A protein surface that mixes lysines and arginines with exposed leucines and aromatic rings sets a binder two chemical tasks: covering the greasy patches and accommodating the charges beside them. The site here, on a bacterial Mut7-C RNAse domain-containing protein, was such a surface, and the binder was a nanobody. Nothing was measured; every structure and outcome below was computed.

Target sequence: MENPLFLTQTHLSRVALWLTLFGYPTKVVTKLTKKEISLCTGGRCKVLTTSRRLEKTLKNLKVEYLILPNWEDWKTQLCMVLKHFNLKPNLSLNYCPLCLGKLKPVTPEEVKGKIPEGALRCGKNFTICPFCGKVYWEGGHKRLMKKTLKQLKLRCGDLFNSL

Starting nanobody: QVQLQESGGGLVQPGGSLRLSCAASGFIVGDYDMSWVRQAPGEGREWVSGILDGDDDTDYADSVKGRFTIARDNVKNTLYLLMDSLKSDDTAVYYCAKVLGPAYFNYEAFVESWGQGTQVTVSS

In silico complex, binder last:
């Protein structure tokens, strides 16, 4: 597994998932303890949190961070991360959302018996995580993903326009 | 605590109809993407239908499109799956899922919480 770019906690899991899907691997932990935050020292990762209580610890450890408002929805929180770190919201689909391992392409034949038969017939772009063994493919629900991505791009544009 | 409880399954003849319900507690169903996922005997879980947070945009697997309808009731905090024109291939345990992200890939990676499931059996 490669080092994550971001570290965050469970209530920001939707932000972390979409960052990872955009090619910015983001690790989620149950609690941002001093031990977990210390893994980001030396510029190894950046911390995303809604907790102002952590700011003293983050500054003392010289860990780069962003404090997100806990009253905003996840799309707005994600847009704030993208804007703050100058990141692009383009799907790269290169990292396992579970373990953050780099995904490898596979053929449908290589994964037969590991996934539903309907997915073999209708799915595309099969990949596997070499670390956790999970298989991923593009399915029939890509329309909802495209709608969410469109909503994110509009939301992020609105934030820039309000400045 | 997040809890999801499915109900409304049963034995039905081909061409029949069922309505599945998923009562939720610990969160507001309208605030999250929600999905129905099914698992046939000896198979992996298969995404059936999803509904996006906020806007009630929906989508369906090709195998059920035109036959199934997903809906939610934010007052009752309940997700529904209306199943018409049932086929033997629809026989499965149906799960309600609270989803973290897009249902673009296989579902297990993006599900935060599952219900216990409800059995639907379509047989002549």
């Amino acid at each position: 597994m490669e080092n994550p770019l971001f570290l965050t906690q469970t209530h920001l899991s939707r932000v972390a998932l979409w960052l990872t899907l955009f090619g910015y691997p983001t690790k989620v932990v149950t609690k941002l303890t001093k031990k977990e935050i210390s893994l980001c020292t030396g510029g190894r990762c950046k911390v995303l949190t809604t907790s102002r209580r952590l700011e003293k610890t983050l500054k003392n450890l010289k860990v780069e961070y962003l404090i997100l408002p806990n009253w905003e929805d996840w799309k707005t929180q994600l847009c704030m991360v993208l804007k703050h770190f100058n990141l692009k919201p383009n799907l790269s689909l290169n990292y396992c959302p579970l373990c953050l391992g780099k995904l490898k392409p596979v053929t449908p034949e290589e994964v037969k018996g590991k996934i539903p038969e309907g997915a073999l017939r209708c799915g595309k772009n099969f990949t596997i995580c070499p670390f956790c063994g999970k298989v991923y493919w593009e399915g029939g629900h890509k329309r909802l993903m495209k709608k969410t991505l469109k909503q994110l791009k509009l939301r992020c544009g609105d934030l820039f326009n309000s400045l | 605590q997040v809890q999801l409880q499915e109900s409304g399954g049963g034995l039905v003849q081909p061409g029949g109809s069922l309505r599945l319900s998923c009562a939720a507690s610990g969160f507001i169903v309208g605030d999250y993407d929600m999905s129905w996922v099914r698992q046939a005997p000896g198979e992996g879980r298969e995404w059936v239908s999803g509904i996006l947070d906020g806007d009630d945009d929906t989508d369906y697997a090709d195998s059920v499109k035109g036959r199934f309808t997903i809906a939610r009731d934010n007052v009752k905090n309940t997700l529904y799956l209306l199943m018409d024109s049932l086929k033997s291939d629809d026989t499965a345990v149906y799960y309600c899922a609270k989803v973290l992200g897009p249902a673009y890939f296989n579902y297990e990676a993006f599900v935060e919480s599952w219900g216990q499931g409800t059995q639907v059996t379509v047989s002549s």

Numbering runs sequentially along each chain, without an antibody scheme. Each design made substitutions in the template, meaning the best nanobody so far.

## Design 1: Asp59→Arg/Glu108→Arg

The binder's Asp59 and Glu108 formed salt bridges with target Arg143 and Lys134, respectively. The variant was predicted to associate far less readily than the template. It could not be placed reliably, plausibly because both attractions had become repulsions.

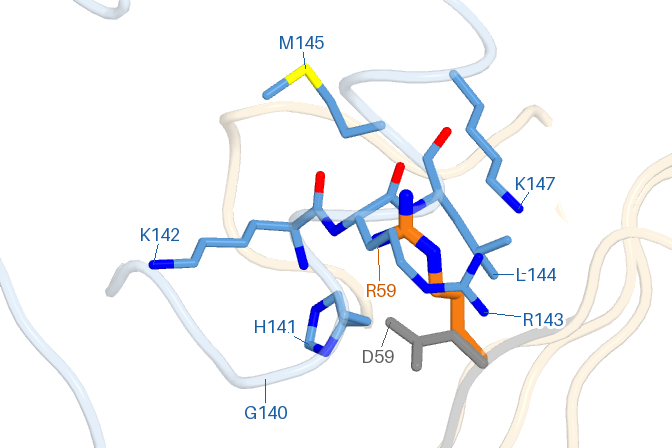
Asp59→Arg overlaid on the earlier pose near target Arg143, with the old side chain gray, the new one orange and target residues blue. Each close-up shows one of several predicted models, with close polar atoms joined by dashes; only those that persist from model to model count as bonds in the text.

## Design 2: Asp59→Tyr/Glu108→Asp

The same partners of target Arg143 and Lys134 changed, and the prediction was a far poorer binder. No dependable pose emerged. Tyrosine lacks the charge and aspartate has less reach, so either bridge may have suffered.

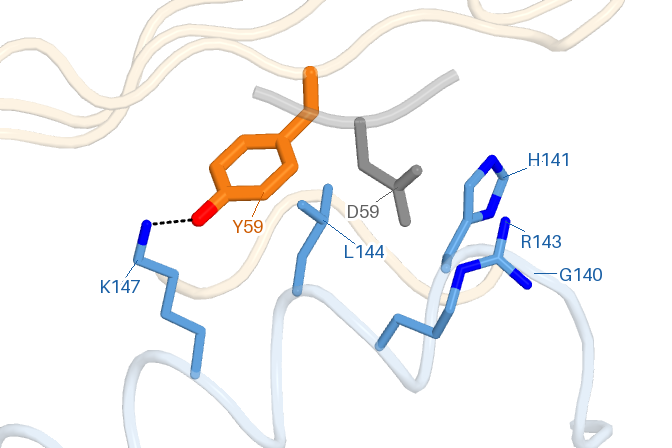
Asp59→Tyr near target Arg143 and Leu144.

## Design 3: Tyr32→Thr/Ala103→Thr

Tyr32 in CDR1 rested against target Arg14, while Ala103 in CDR3 touched target His141 and formed a backbone hydrogen bond to it. The substitutions appeared detrimental to modelled binding. Both threonines only grazed the target, and a new bridge from binder Asp33 to Arg14 apparently could not compensate.

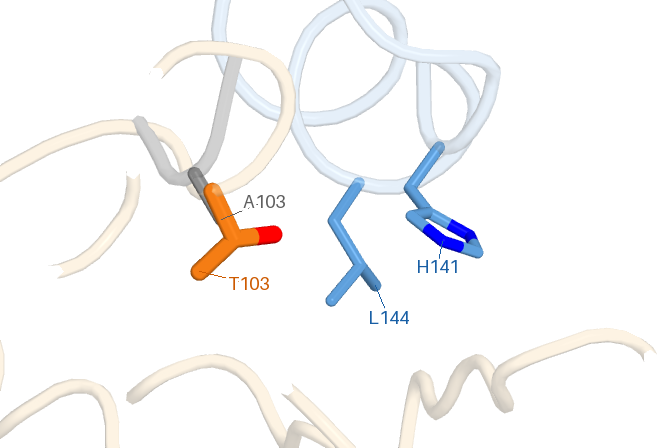
Ala103→Thr beside target His141 and Leu144.

## Design 4: Ile51→Phe/Phe105→Glu

Ile51 made no lasting contact, whereas Phe105 lay against target Leu93, Tyr136 and Trp137. Of template and variant, the better predicted binder was the template. Phe51 stayed uninvolved, and Glu105 hydrogen-bonded to the backbone of target Gly140 but left Leu93 and Tyr136. A charge probably suited this hydrophobic patch poorly.

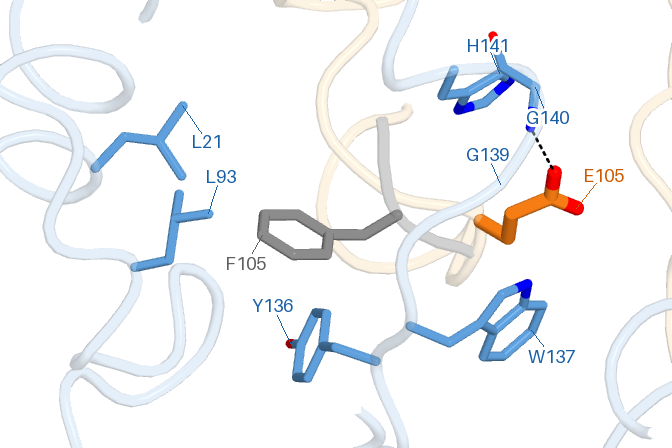
Phe105→Glu with target Leu93, Tyr136, Trp137 and Gly140.

## Design 5: Ala103→Pro/Tyr104→Phe

Both old residues made backbone hydrogen bonds to target His141. Tyr104 also sat among target Leu93, Lys142 and Met145 and hydrogen-bonded to Glu138. The variant was predicted to associate more readily, and became the template.

Those hydrogen bonds vanished, but Phe104 kept most of the packing and a backbone bond to target Gly139. Pro103 only brushed His141. Proline may have stiffened the loop, or phenylalanine may have been easier to bury.

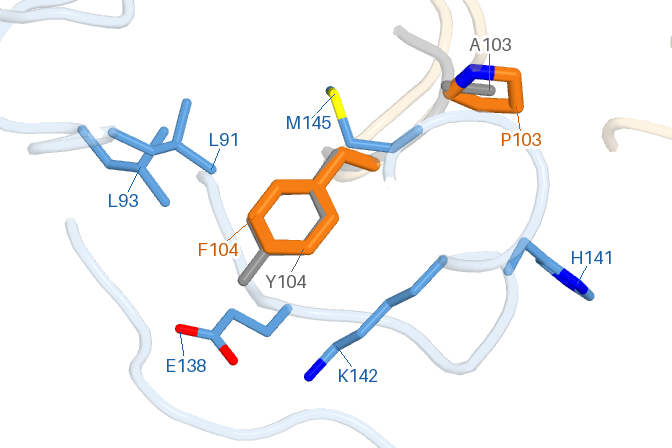
Ala103→Pro/Tyr104→Phe near target Glu138, His141 and Met145.

## Design 6: Asp53→Glu/Phe105→Trp

Asp53 in CDR2 bridged target Arg14 and Lys75 and hydrogen-bonded to Trp74, while Phe105 covered the patch around target Tyr136. The pair was predicted to make a better binder and was carried forward.

Glu53 kept those bonds and also leaned on Trp74, Trp105 additionally reached target Leu21, Pro97 and Leu103, and binder Asp55 gained a bridge to target Lys147. Either larger side chain could have helped by filling space.

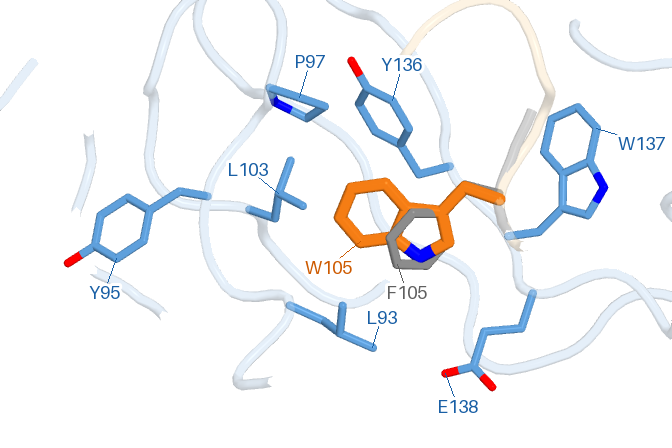
Phe105→Trp among target Leu93, Pro97, Leu103 and Tyr136.

## Design 7: Asp31→Trp/Phe104→Leu

Asp31 held target Arg14 through its backbone, and Phe104 touched target Leu93, Glu138, Lys142 and Met145. The substitutions appeared inconsequential for predicted binding, so the template stayed. Trp31 kept the backbone bond and Leu104 most of the packing, suggesting that position 104 did not require a ring.

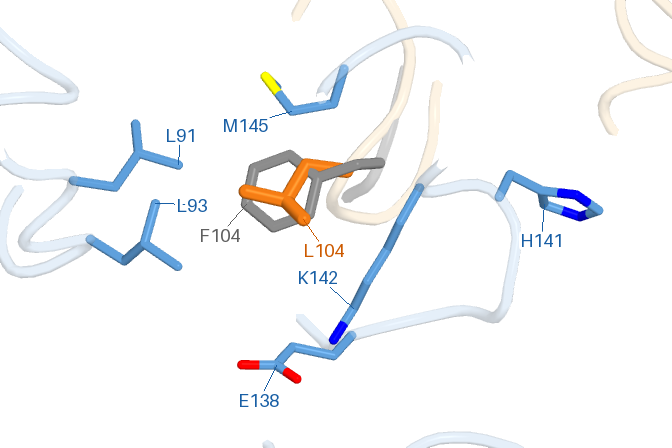
Phe104→Leu among target Leu93, Lys142 and Met145.

## Design 8: Leu52→Tyr/Ala109→Thr

Leu52 lay against target Leu144 and Lys147, and Ala109 against target Pro97. Here the template was the better predicted binder. Thr109 added contact with target Tyr136, and Tyr52 hydrogen-bonded to target Lys75, Thr148 and Gln151. However, Tyr52 left Leu144 and binder Asp55 lost its bond to Gln151, losses the new polar contacts perhaps failed to repay.

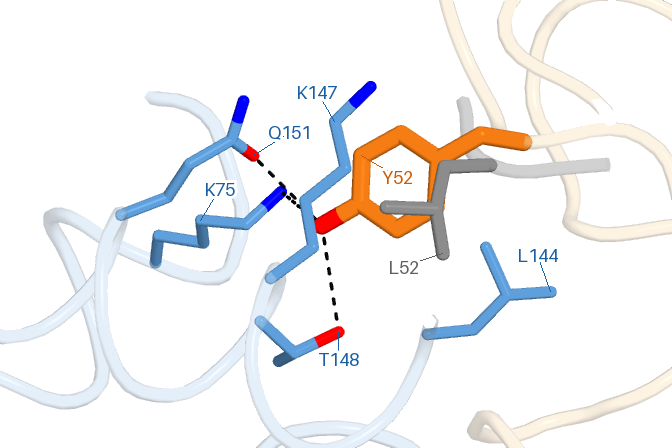
Leu52→Tyr with target Lys75, Leu144, Thr148 and Gln151.

## Design 9: Leu100→Glu/Glu108→Gly

Leu100 rested on target Ser13 and Arg14, and Glu108 paired with target Lys134. The variant was expected to associate far less readily than the template. With no trustworthy pose, burying a charge, losing the bridge and loosening CDR3 all remained possible causes.

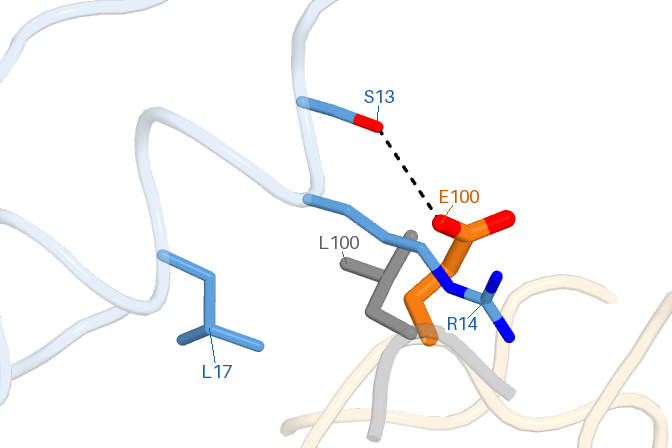
Leu100→Glu near target Ser13, Arg14 and Leu17.

## Design 10: Glu53→Asp/Pro103→Asn

Glu53 engaged target Arg14, Trp74 and Lys75, while Pro103 skimmed target His141. The substitutions were predicted to leave a poorer binder. Asp53 kept the polar bonds but not the packing on Trp74, and Asn103 added nothing. Binder Phe104 and Trp105 both lost hydrophobic contacts, perhaps because proline had been shaping their loop.

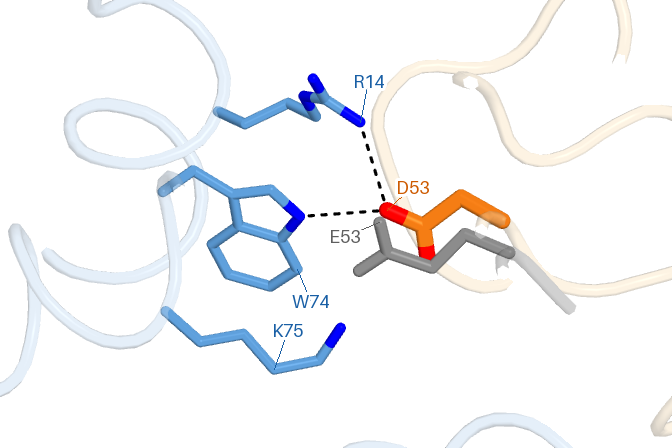
Glu53→Asp beside target Arg14, Trp74 and Lys75.

## Design 11: Tyr32→Glu/Asn106→Arg

Tyr32 leaned on target Arg14, while Asn106 hydrogen-bonded to the backbone of target Val135 and touched Tyr136 and Trp137. The pair appeared highly detrimental to computed binding. Glu32 bridged to Arg14, but Arg106 retained only Trp137, and binder Glu108 parted from target Lys134. Arginine may have disturbed the fit along this target strand.

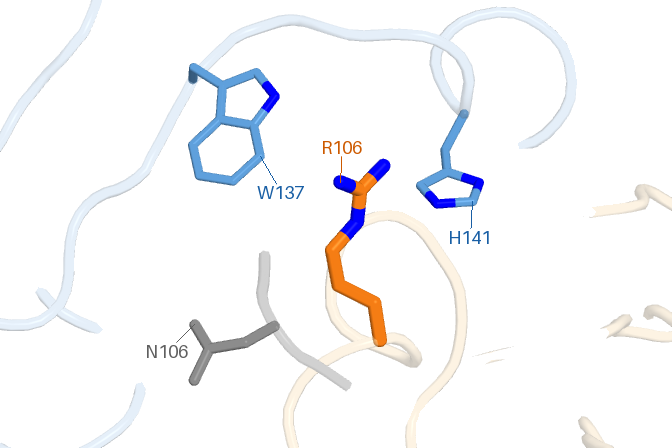
Asn106→Arg near target Trp137 and His141, with the old binder overlaid on the new pose.

## Design 12: Tyr32→Leu/Phe104→His

Tyr32 covered target Arg14, and Phe104 nestled between target Leu93 and Met145. The template was by far the better predicted binder. Leu32 scarcely reached Arg14, and His104 lost target Leu93, Glu138 and the backbone bond to Gly139. Histidine was possibly too polar here, although losing Tyr32 could also explain the drop.

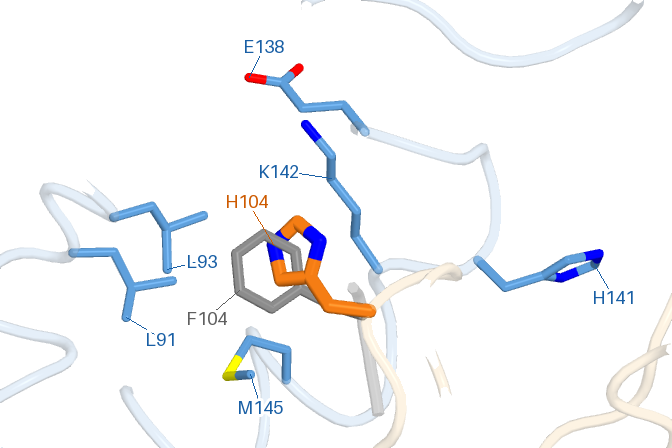
Phe104→His among target Leu93, Lys142 and Met145.

## Design 13: Tyr32→Glu/Leu52→Ser

Tyr32 contacted target Arg14, and Leu52 target Leu144 and Lys147. This variant was modelled as associating far less readily. Glu32 again bridged to Arg14, while Ser52 hardly met Lys147. An extra charge pair seemed a poor exchange for two well-packed side chains.

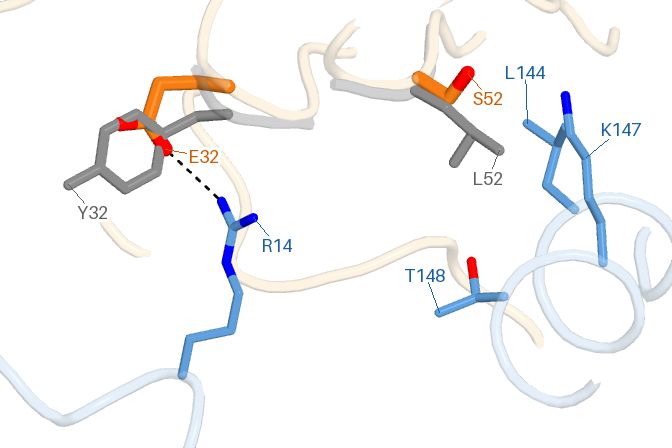
Tyr32→Glu/Leu52→Ser with target Arg14, Leu144 and Lys147.

## Design 14: Gly101→Ala/Trp105→Gly

Gly101 grazed target Leu17, while Trp105 spread across the patch around target Leu93 and Tyr136. The result was predicted to be a better binder and became the template.

Ala101 settled against target Trp18, to which binder Leu100 gained a backbone hydrogen bond. Gly105 made almost no contact. The contacts did not fully explain why losing tryptophan was affordable; glycine may have let the loop seat better.

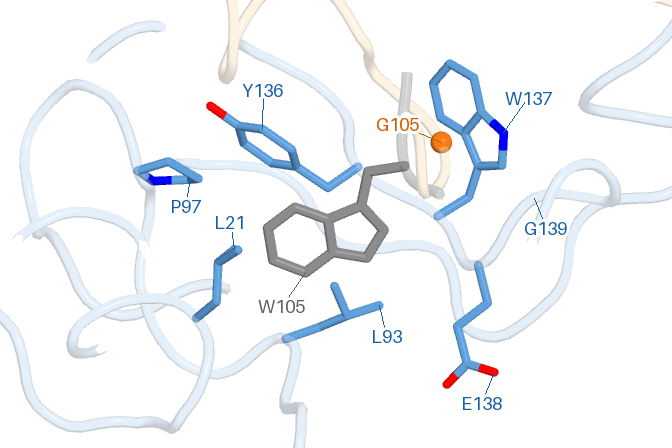
Trp105→Gly with target Leu93, Tyr136 and Trp137.

## Design 15: Tyr107→Phe/Phe110→Tyr

Tyr107 had no stable partner, and Phe110 lay on target Leu17 and Leu21. Neither variant nor template was clearly the better predicted binder, so the template stayed. Phe107 remained uninvolved and Tyr110 kept both leucines. Binder Glu108 lost its bridge to target Lys134, which suggested that this bridge was dispensable here.

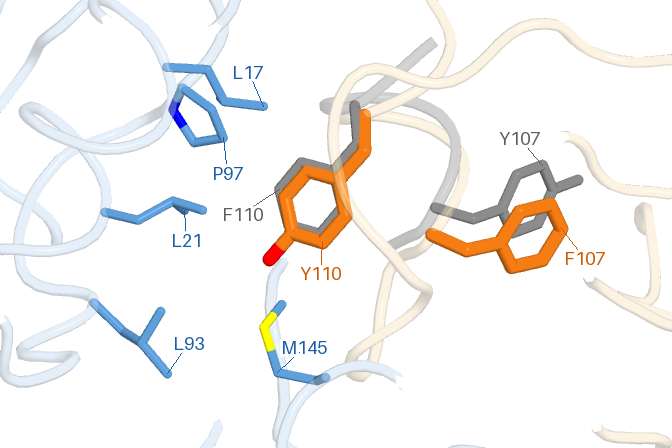
Tyr107→Phe/Phe110→Tyr with target Leu17 and Leu21.

## Design 16: Asn106→Asp/Phe110→Tyr

Asn106 bonded to the backbone of target Val135, and Phe110 covered target Leu17 and Leu21. The substitutions appeared to make little difference to predicted binding and were not kept. Asp106 swapped that bond for a bridge to target Lys134, plausibly an even trade, while Tyr110 preserved the packing.

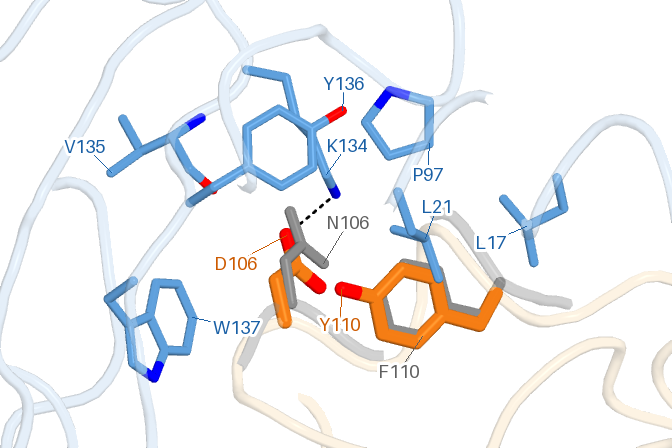
Asn106→Asp/Phe110→Tyr with target Leu17, Leu21, Lys134 and Val135.

## What the predictions favored

Design 14 was the best overall, predicted to bind far better than the start. It carried Asp53→Glu/Gly101→Ala/Ala103→Pro/Tyr104→Phe/Phe105→Gly.

Final sequence: QVQLQESGGGLVQPGGSLRLSCAASGFIVGDYDMSWVRQAPGEGREWVSGILEGDDDTDYADSVKGRFTIARDNVKNTLYLLMDSLKSDDTAVYYCAKVLAPPFGNYEAFVESWGQGTQVTVSS

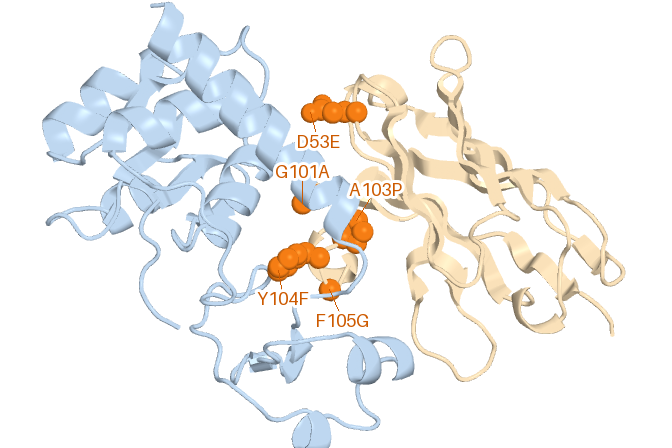
The final complex, with the target pale blue, the binder pale orange and side chains that differ from the start as orange spheres.

Because substitutions came in pairs, lessons about single positions remain inferences. The predictions favored an acidic CDR2, with Glu53 facing target Arg14 and Lys75, Asp55 and Asp57 facing target Lys147, and Asp59 facing target Arg143. They also favored keeping the packing of binder Tyr32, Leu52 and Leu100, since every design that replaced one fared worse.

In CDR3, they favored alanine at 101 and proline at 102 against target Trp18, proline at 103, and a hydrophobic residue at 104. Asparagine or aspartate suited 106, and phenylalanine or tyrosine suited 110. Position 105 needed no bulk, at least alongside Ala101.

The changes to avoid, on these predictions, were removing the acid at 59, placing glutamate at 100 or 105, histidine at 104 or arginine at 106, and giving up snug packing for extra hydrogen bonds or salt bridges.